# Editing a minibinder against a Limosilactobacillus mucosae mucin-binding protein

The surface this binder covered, on the mucin-binding protein of Limosilactobacillus mucosae, consisted mainly of an exposed strand edge and the neighboring N-terminal loop. The 90-residue minibinder paired its first strand with that edge and laid two helices alongside.

Target sequence: LTSPTIAGYTPSEAVVKRSSNSDAEQGPTVPVIYTADAQKVHVQYIDGETDKLLRQDDLDGYTDETIPYSTAEGIKKFEGDGYELFKDNFPAGEKFDNDDKTDQTYTVIFKHHRENVDPNHSS

Starting binder: PKRYILNISAYQKGGGMSPEEAIKKFYKAFNKLSDKEKRRFMEKLREARKKGKNSPEVTREIMKEVFGDKLDPKLLEDHDFKLSVEEVDN

In silico complex, binder last:
Amino acid sequence: LTSPTIAGYTPSEAVVKRSSNSDAEQGPTVPVIYTADAQKVHVQYIDGETDKLLRQDDLDGYTDETIPYSTAEGIKKFEGDGYELFKDNFPAGEKFDNDDKTDQTYTVIFKHHRENVDPNHSS
Amino acid sequence: PKRYILNISAYQKGGGMSPEEAIKKFYKAFNKLSDKEKRRFMEKLREARKKGKNSPEVTREIMKEVFGDKLDPKLLEDHDFKLSVEEVDN
Repeated sequence: LTSPTIAGYTPSEAVVKRSSNSDAEQGPTVPVIYTADAQKVHVQYIDGETDKLLRQDDLDGYTDETIPYSTAEGIKKFEGDGYELFKDNFPAGEKFDNDDKTDQTYTVIFKHHRENVDPNHSS
Repeated sequence: PKRYILNISAYQKGGGMSPEEAIKKFYKAFNKLSDKEKRRFMEKLREARKKGKNSPEVTREIMKEVFGDKLDPKLLEDHDFKLSVEEVDN
């Protein structure tokens, strides 16, 4: 009997105990336990003018869990380094997906601040 | 990680197909659903369970709604199915 396949979950053996069926019209009851698979997410902070990777945050979790991550800290850090946010592609409330073969990757893209001047300049 | 327990049983009402064969045929049809359809089916079972609704009649309606014509209507005429899904914290 082939177990139902559910992407992102691994089935395990049925529970040890089985109740005898006292209802003559009822067939067997077959329990299947599905455990969420491990999933990985990468958040890449990118200098959009040079295509350089500034930082990659790697996140581990399980299928369908909300990713406990916010780009706010990373954006604040790179804005303090003189970058300007161009595009944050990380969706709010994003979850680990169910694709065991492929990691999720999201980009946060920056551009250089157009009015970045030498701090020692006479101002 | 999250774990779910899926329980399935079938009750023969007619025809010549055993409950075991009916479950096998249901599994085969389920495995041909897209991931989106499978997730919709599991969500509907979960919602019904939260409301205390896991009767064969509720299962039949969910099966009809999600599978449409992908499930042999004779299967549902000759059998009642009872499916439940339970979340297990750990």

All structures and binding changes here were computed, and none was measured. Each variant was made from the running best, initially the starting binder, and edited residues always belong to the binder.

## 1. Tyr4, Leu6 and Ala10

This variant put aspartate in place of Tyr4, glutamine in place of Leu6 and lysine in place of Ala10. The original backbones hydrogen-bonded to target Tyr34, Val32 and Gly27 respectively, while Tyr4 leaned on target Tyr9 and Leu6 on target Tyr34. The calculation strongly disfavored the result and gave no reliable pose. Polar side chains may have undermined the hydrophobic packing beside the paired strands.

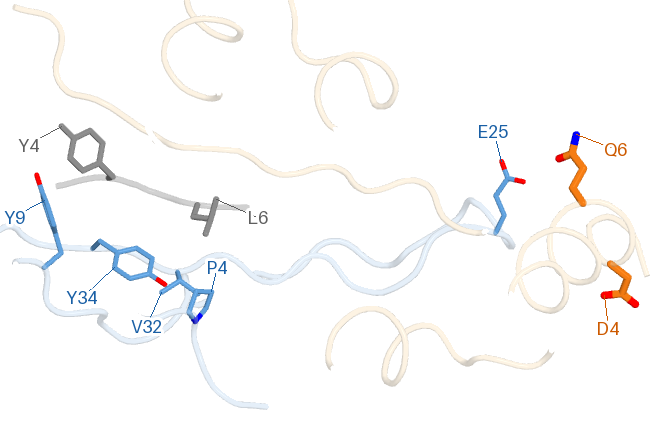
Aspartate in place of Tyr4 and glutamine in place of Leu6, laid onto the earlier pose, with old side chains gray, new ones orange, and target residues including Tyr9, Val32 and Tyr34 blue. Here and below, any dashes link polar atoms that lie close in one sampled model; the text counts only contacts that most of the models share.

## 2. Lys2 and Phe30

Arginine went in place of Lys2, whose backbone paired with target Ala36, and aspartate in place of first-helix Phe30, which rested against target Pro4 and Ile6. Predicted affinity decreased sharply, and the binder could not be placed with confidence. A charge on that nonpolar patch was a plausible cause.

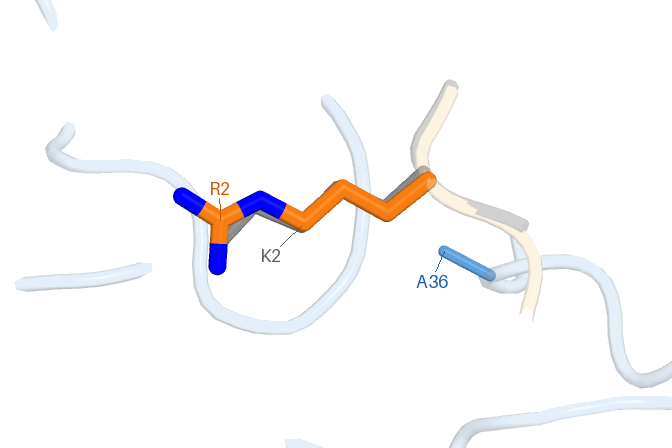
Arginine in place of Lys2, beside target Ala36.

## 3. Ile23 and Arg39

The edits were proline in place of Ile23, which grazed target Pro28, and asparagine in place of Arg39, the salt-bridge partner of target Asp64. The modelled interaction got much weaker, with no dependable pose. Proline could have distorted the first helix, and asparagine could not preserve the charge pair.

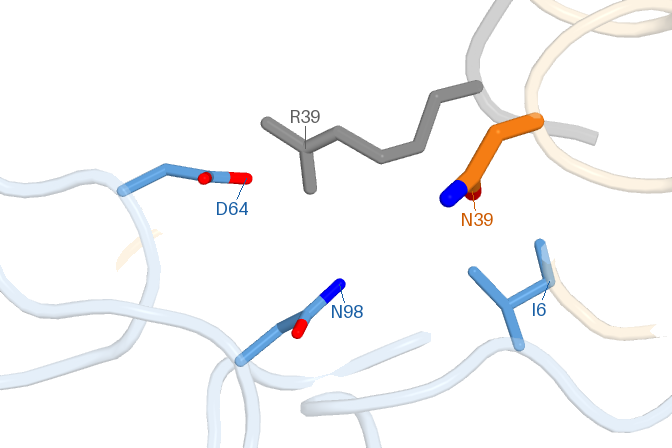
Asparagine in place of Arg39, near target Ile6, Asp64 and Asn98.

## 4. Lys24 and Phe30

Arginine went in place of both Lys24, which brushed target Leu1, and Phe30, which covered target Pro4 and Ile6. This was far inferior by the score, and its placement was uncertain. Both charges had now fared poorly at position 30, suggesting a need for a nonpolar residue, although neither was tested alone.

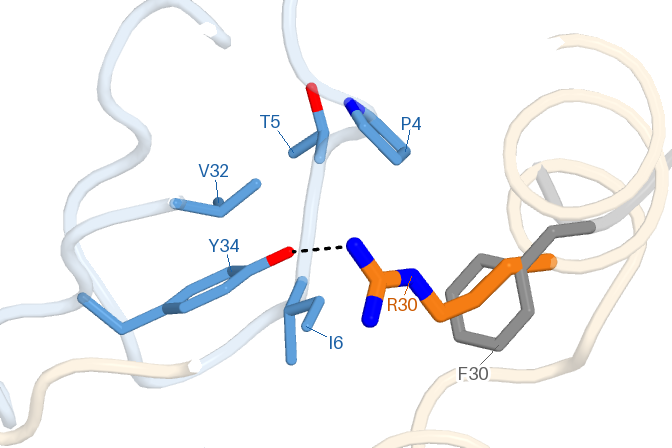
Arginine in place of Phe30, near target Pro4, Ile6 and Tyr34.

## 5. Ile23

The only edit was alanine in place of Ile23, at the fringe of target Pro28. Predicted affinity decreased, and no clear pose emerged. So light a contact hardly explained the loss, but isoleucine's bulk may have helped seat the helix.

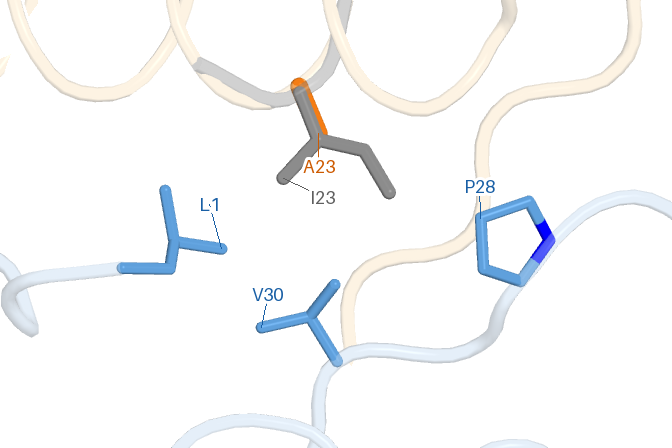
Alanine in place of Ile23, near target Leu1, Pro28 and Val30.

## 6. Leu6 and Asp35

Tyrosine went in place of Leu6, which touched target Val32 and Tyr34, and methionine in place of second-helix Asp35, which skimmed target Ala7 and Asn98. The pair was heavily disfavored by the calculation, leaving the geometry unresolved. A ring may have crowded position 6, though methionine could also have contributed.

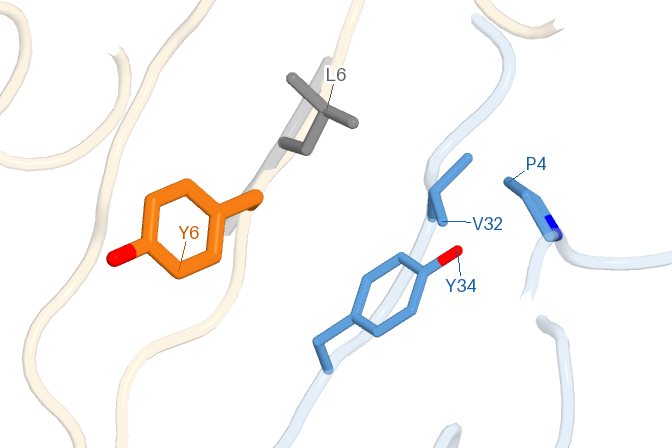
Tyrosine in place of Leu6, near target Pro4, Val32 and Tyr34.

## 7. Tyrosine at position 38

This variant had tyrosine in place of Lys38, which reached from the second helix to hydrogen-bond with the backbone and side chain of target Thr5. The modelled interaction became far weaker. No trustworthy pose remained, but a rigid ring probably could not reproduce lysine's bonding.

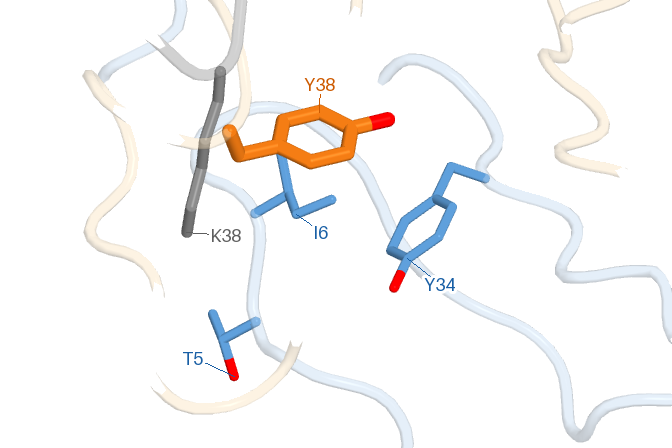
Tyrosine in place of Lys38, near target Thr5, Ile6 and Tyr34.

## 8. Histidine at position 38

Next came histidine in place of Lys38, the same partner of target Thr5. It was inferior by the score and lacked a convincing pose. Histidine can donate hydrogen bonds, so reach or charge may have been what was missing.

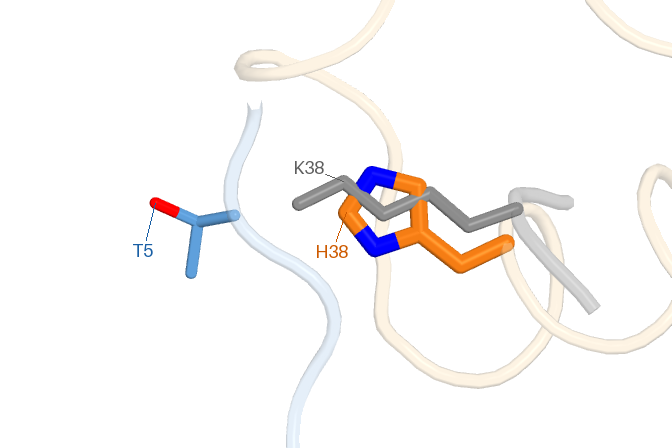
Histidine in place of Lys38, beside target Thr5.

## 9. Lys28

Glutamate went in place of Lys28, a first-helix residue without a consistent target contact. The calculation favored it, and it became the running best. Glutamate made no lasting contact either, so the contacts did not explain the gain.

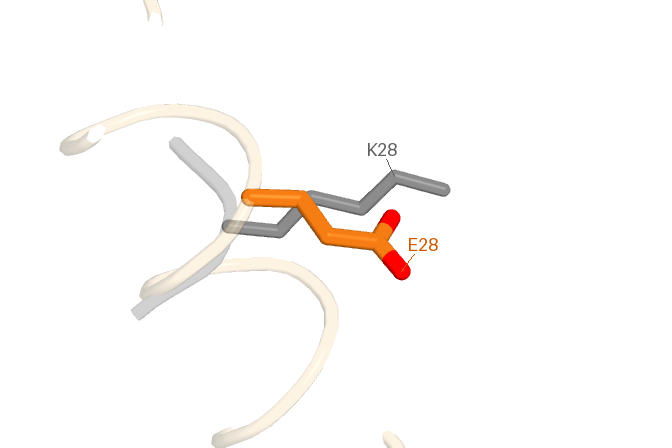
Glutamate in place of Lys28, with no target residue close enough to draw.

## 10. Arg3 and Leu83

Glutamine went in place of Arg3, which lay against target Ile33 and Thr35, and isoleucine in place of Leu83, off the interface in the second strand. Predicted affinity increased, and both edits were carried forward. Gln3 kept the packing and added a hydrogen bond to target Thr35, while binder Asn7 and Ser9 settled against target Pro31 and Thr29. An amide suits a threonine hydroxyl, though its effect was not isolated.

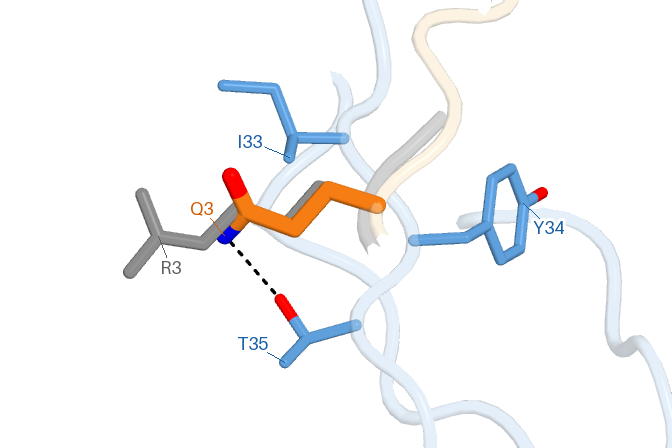
Glutamine in place of Arg3, near target Ile33, Tyr34 and Thr35.

## 11. Asn7, Ile8 and Asn31

This variant combined phenylalanine in place of Asn7, valine in place of Ile8 and leucine in place of Asn31. Asn7 touched target Pro31, Ile8 paired with target Val30, and Asn31 met target Pro4 and hydrogen-bonded to target Thr5. The modelled interaction got weaker. Phe7 added contact with target Thr29 and Val8 kept the pairing, but Leu31 offered only packing, and binder Lys38 lost its bond to the Thr5 side chain. Those polar losses probably outweighed the added contact.

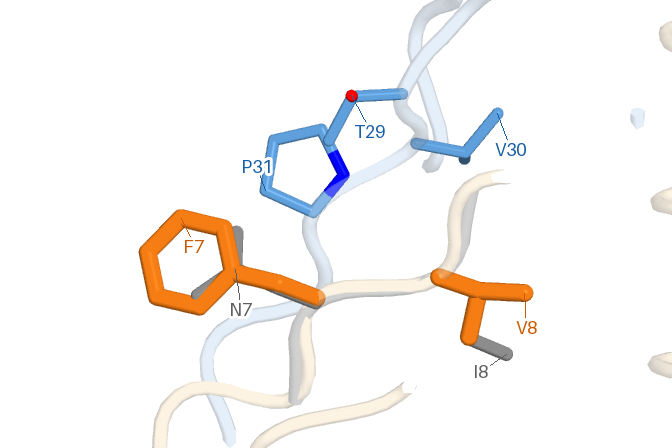
Phenylalanine in place of Asn7 and valine in place of Ile8, along target Thr29, Val30 and Pro31.

## 12. Tyr11, Ile23 and Tyr27

Phenylalanine went in place of both Tyr11 and Tyr27, with leucine in place of Ile23. In the running best, Tyr11 touched target Gln26, Ile23 target Val30, and Tyr27 target Leu1 and Pro4. Predicted affinity was essentially unchanged, and the edits were not kept. Phe11 additionally reached target Glu25 and Gly27, Phe27 added target Val30, and Leu23 shifted to target Pro28. Similar side chains apparently served about equally well.

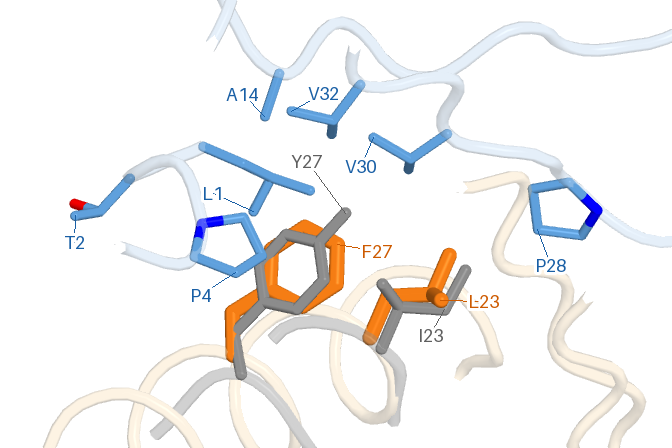
Phenylalanine in place of Tyr27 and leucine in place of Ile23, near target Leu1, Pro4, Pro28 and Val30.

## 13. Serine at position 38

Serine was tried in place of Lys38, which still hydrogen-bonded to target Thr5. Predicted affinity decreased steeply. Ser38 scarcely reached target Thr5 and Ile6, and the hydrogen bonds disappeared. Together with tyrosine and histidine, this pointed to a need for lysine's long, flexible, charged arm.

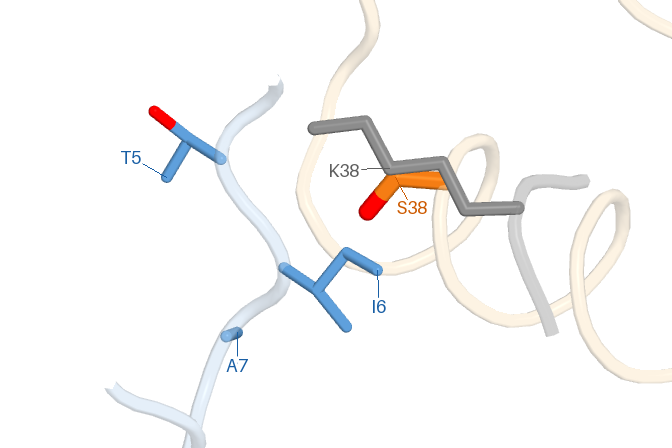
Serine in place of Lys38, near target Thr5, Ile6 and Ala7.

## 14. Pro1 and Ile5

Isoleucine went in place of Pro1, which sat against target Thr35 and Tyr62, and valine in place of Ile5, which brushed target Val32 and Ile33. The calculation disfavored the pair. Ile1 kept target Tyr62 but traded Thr35 for Ala36, while Val5 remained marginal. Proline's ring may have fitted better, or valine may have been too small.

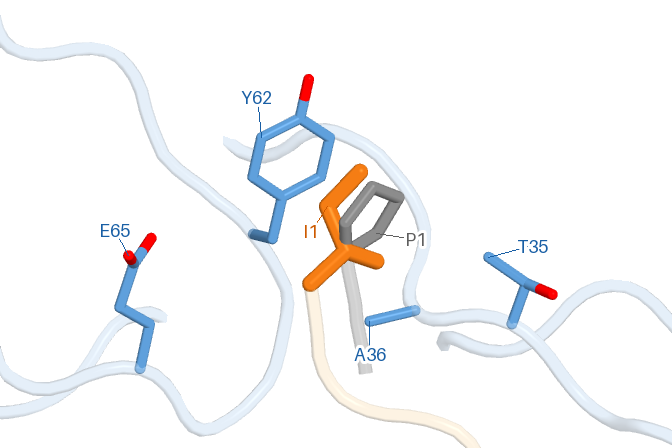
Isoleucine in place of Pro1, near target Thr35, Ala36 and Tyr62.

## 15. Ser9 and Tyr27

The edits were threonine in place of Ser9, next to target Thr29, and methionine in place of Tyr27, against target Leu1 and Pro4. Superior by the score, this became the running best. Thr9 hydrogen-bonded to target Thr29 and touched target Gly27, while Met27 kept the old contacts and reached target Ala14. Binder Tyr4 and Ile5 also gained packing. Threonine's preference for strands and methionine's flexibility could each have helped.

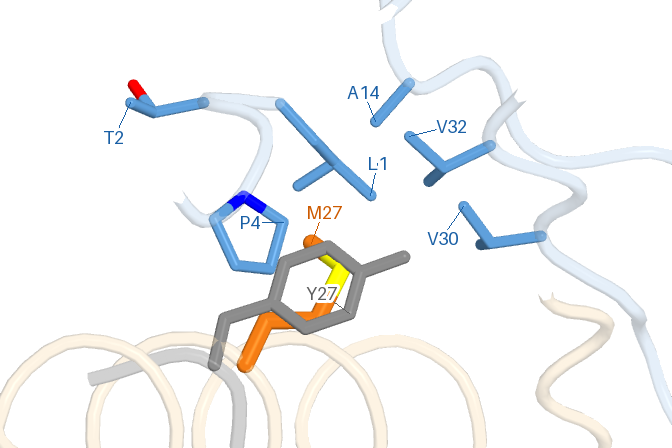
Methionine in place of Tyr27, near target Leu1, Pro4 and Ala14.

## 16. Tyr11, Leu45 and Asp89

Histidine went in place of Tyr11, methionine in place of Leu45 and asparagine in place of Asp89. Only Tyr11 had steady contacts, lying along target Glu25 to Gly27 and bonding to the Glu25 backbone. The modelled interaction got stronger, and all three edits were kept. His11 rested on target Gln26 and paired with its backbone, while Met45 and Asn89 stayed off the interface. Binder Asp35 gained a hydrogen bond to the backbone of target Ala7, though binder Tyr4 and Thr9 lost some packing. Extended strand pairing was one possible explanation.

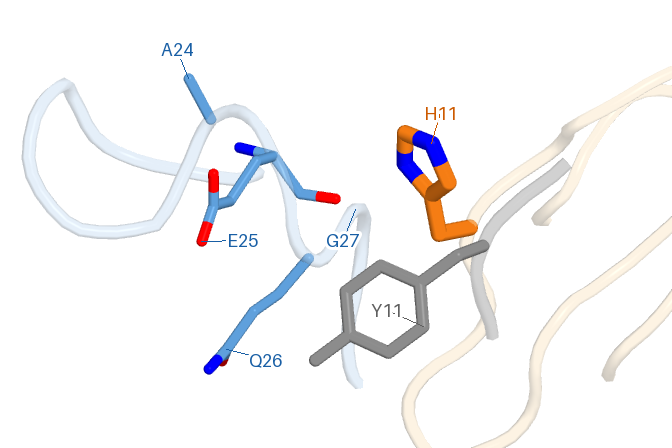
Histidine in place of Tyr11, near target Glu25, Gln26 and Gly27.

## 17. Lys2 and Asn7

Asparagine went in place of Lys2, paired with target Ala36, and arginine in place of Asn7, against target Thr29 and Pro31. The calculation showed no real preference, so the running best stood. Asn2 preserved the backbone bond, which plausibly depended little on the side chain. Arg7 retained only target Pro31, and binder His11 lost target Gln26 without an evident net cost.

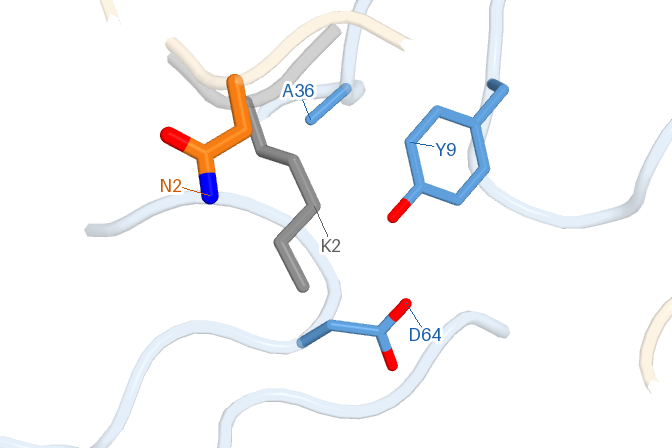
Asparagine in place of Lys2, near target Tyr9, Ala36 and Asp64.

## 18. Leu6, Asp35 and Lys38

This variant put phenylalanine in place of Leu6, glutamine in place of Asp35 and histidine in place of Lys38. Leu6 met target Val32 and Tyr34, Asp35 hydrogen-bonded to target Ala7 and Asn98, and Lys38 held target Thr5. It was far inferior by the score. Phe6 kept its pairing and added packing against target Val32, but Gln35 merely touched target Ala7, and His38 bonded only to the Thr5 backbone. The lost hydrogen bonds probably mattered, since histidine alone had already been disfavored.

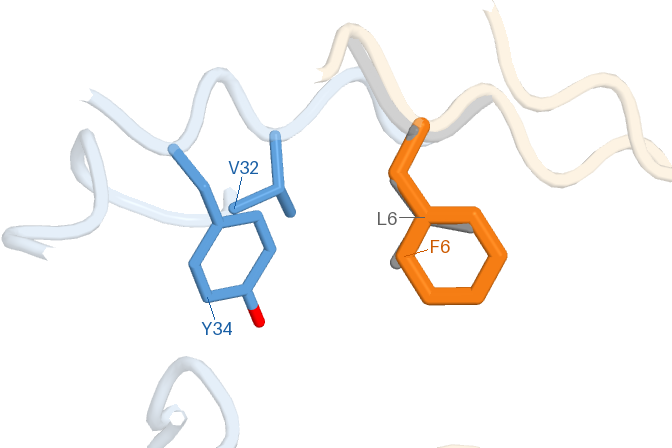
Phenylalanine in place of Leu6, beside target Val32 and Tyr34.

## What the predictions favor

The overall best was variant 16, with predicted affinity far above the start. It carried Gln3, Thr9, His11, Met27, Glu28, Met45, Ile83 and Asn89.

Final binder: PKQYILNITAHQKGGGMSPEEAIKKFMEAFNKLSDKEKRRFMEKMREARKKGKNSPEVTREIMKEVFGDKLDPKLLEDHDFKISVEEVNN

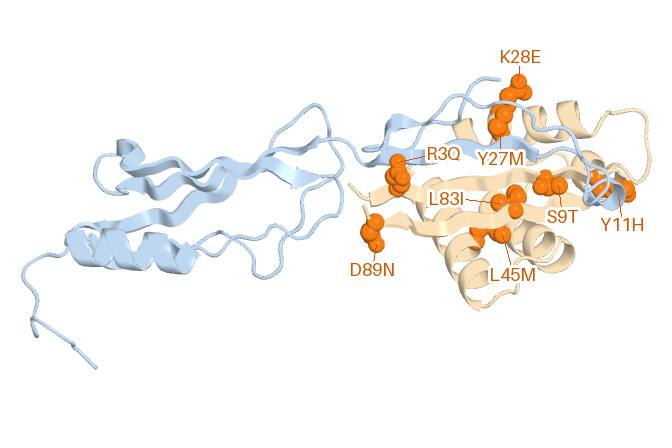
The final complex, with the target pale blue, the binder pale orange and side chains that differ from the start as orange spheres.

The predictions favored a binder strand paired with the target edge from Gln26 to Ala36, through the backbones of binder positions 2, 4, 6, 8, 10 and 11. Along it, binder Pro1, Tyr4 and Leu6 packed against target tyrosines, while the neutral polar Gln3 and Thr9 hydrogen-bonded to target threonines.

On the helices, the favored design had sizeable nonpolar residues at positions 23, 27, 30 and 42, covering target Leu1, Pro4, Ile6, Pro28 and Val30. Around them, binder Asn31 and Lys38 bonded to target Thr5, binder Asp35 to target Ala7 and Asn98, and binder Glu20 and Arg39 formed salt bridges with target Arg18 and Asp64.

The clearest things to avoid, each tested alone, were replacing Lys38 and shrinking Ile23 to alanine. Combined edits also argued, less directly, against charge at position 30, polar or aromatic residues at position 6, proline in the first helix, and giving up hydrogen bonds at positions 31 and 35 for packing alone.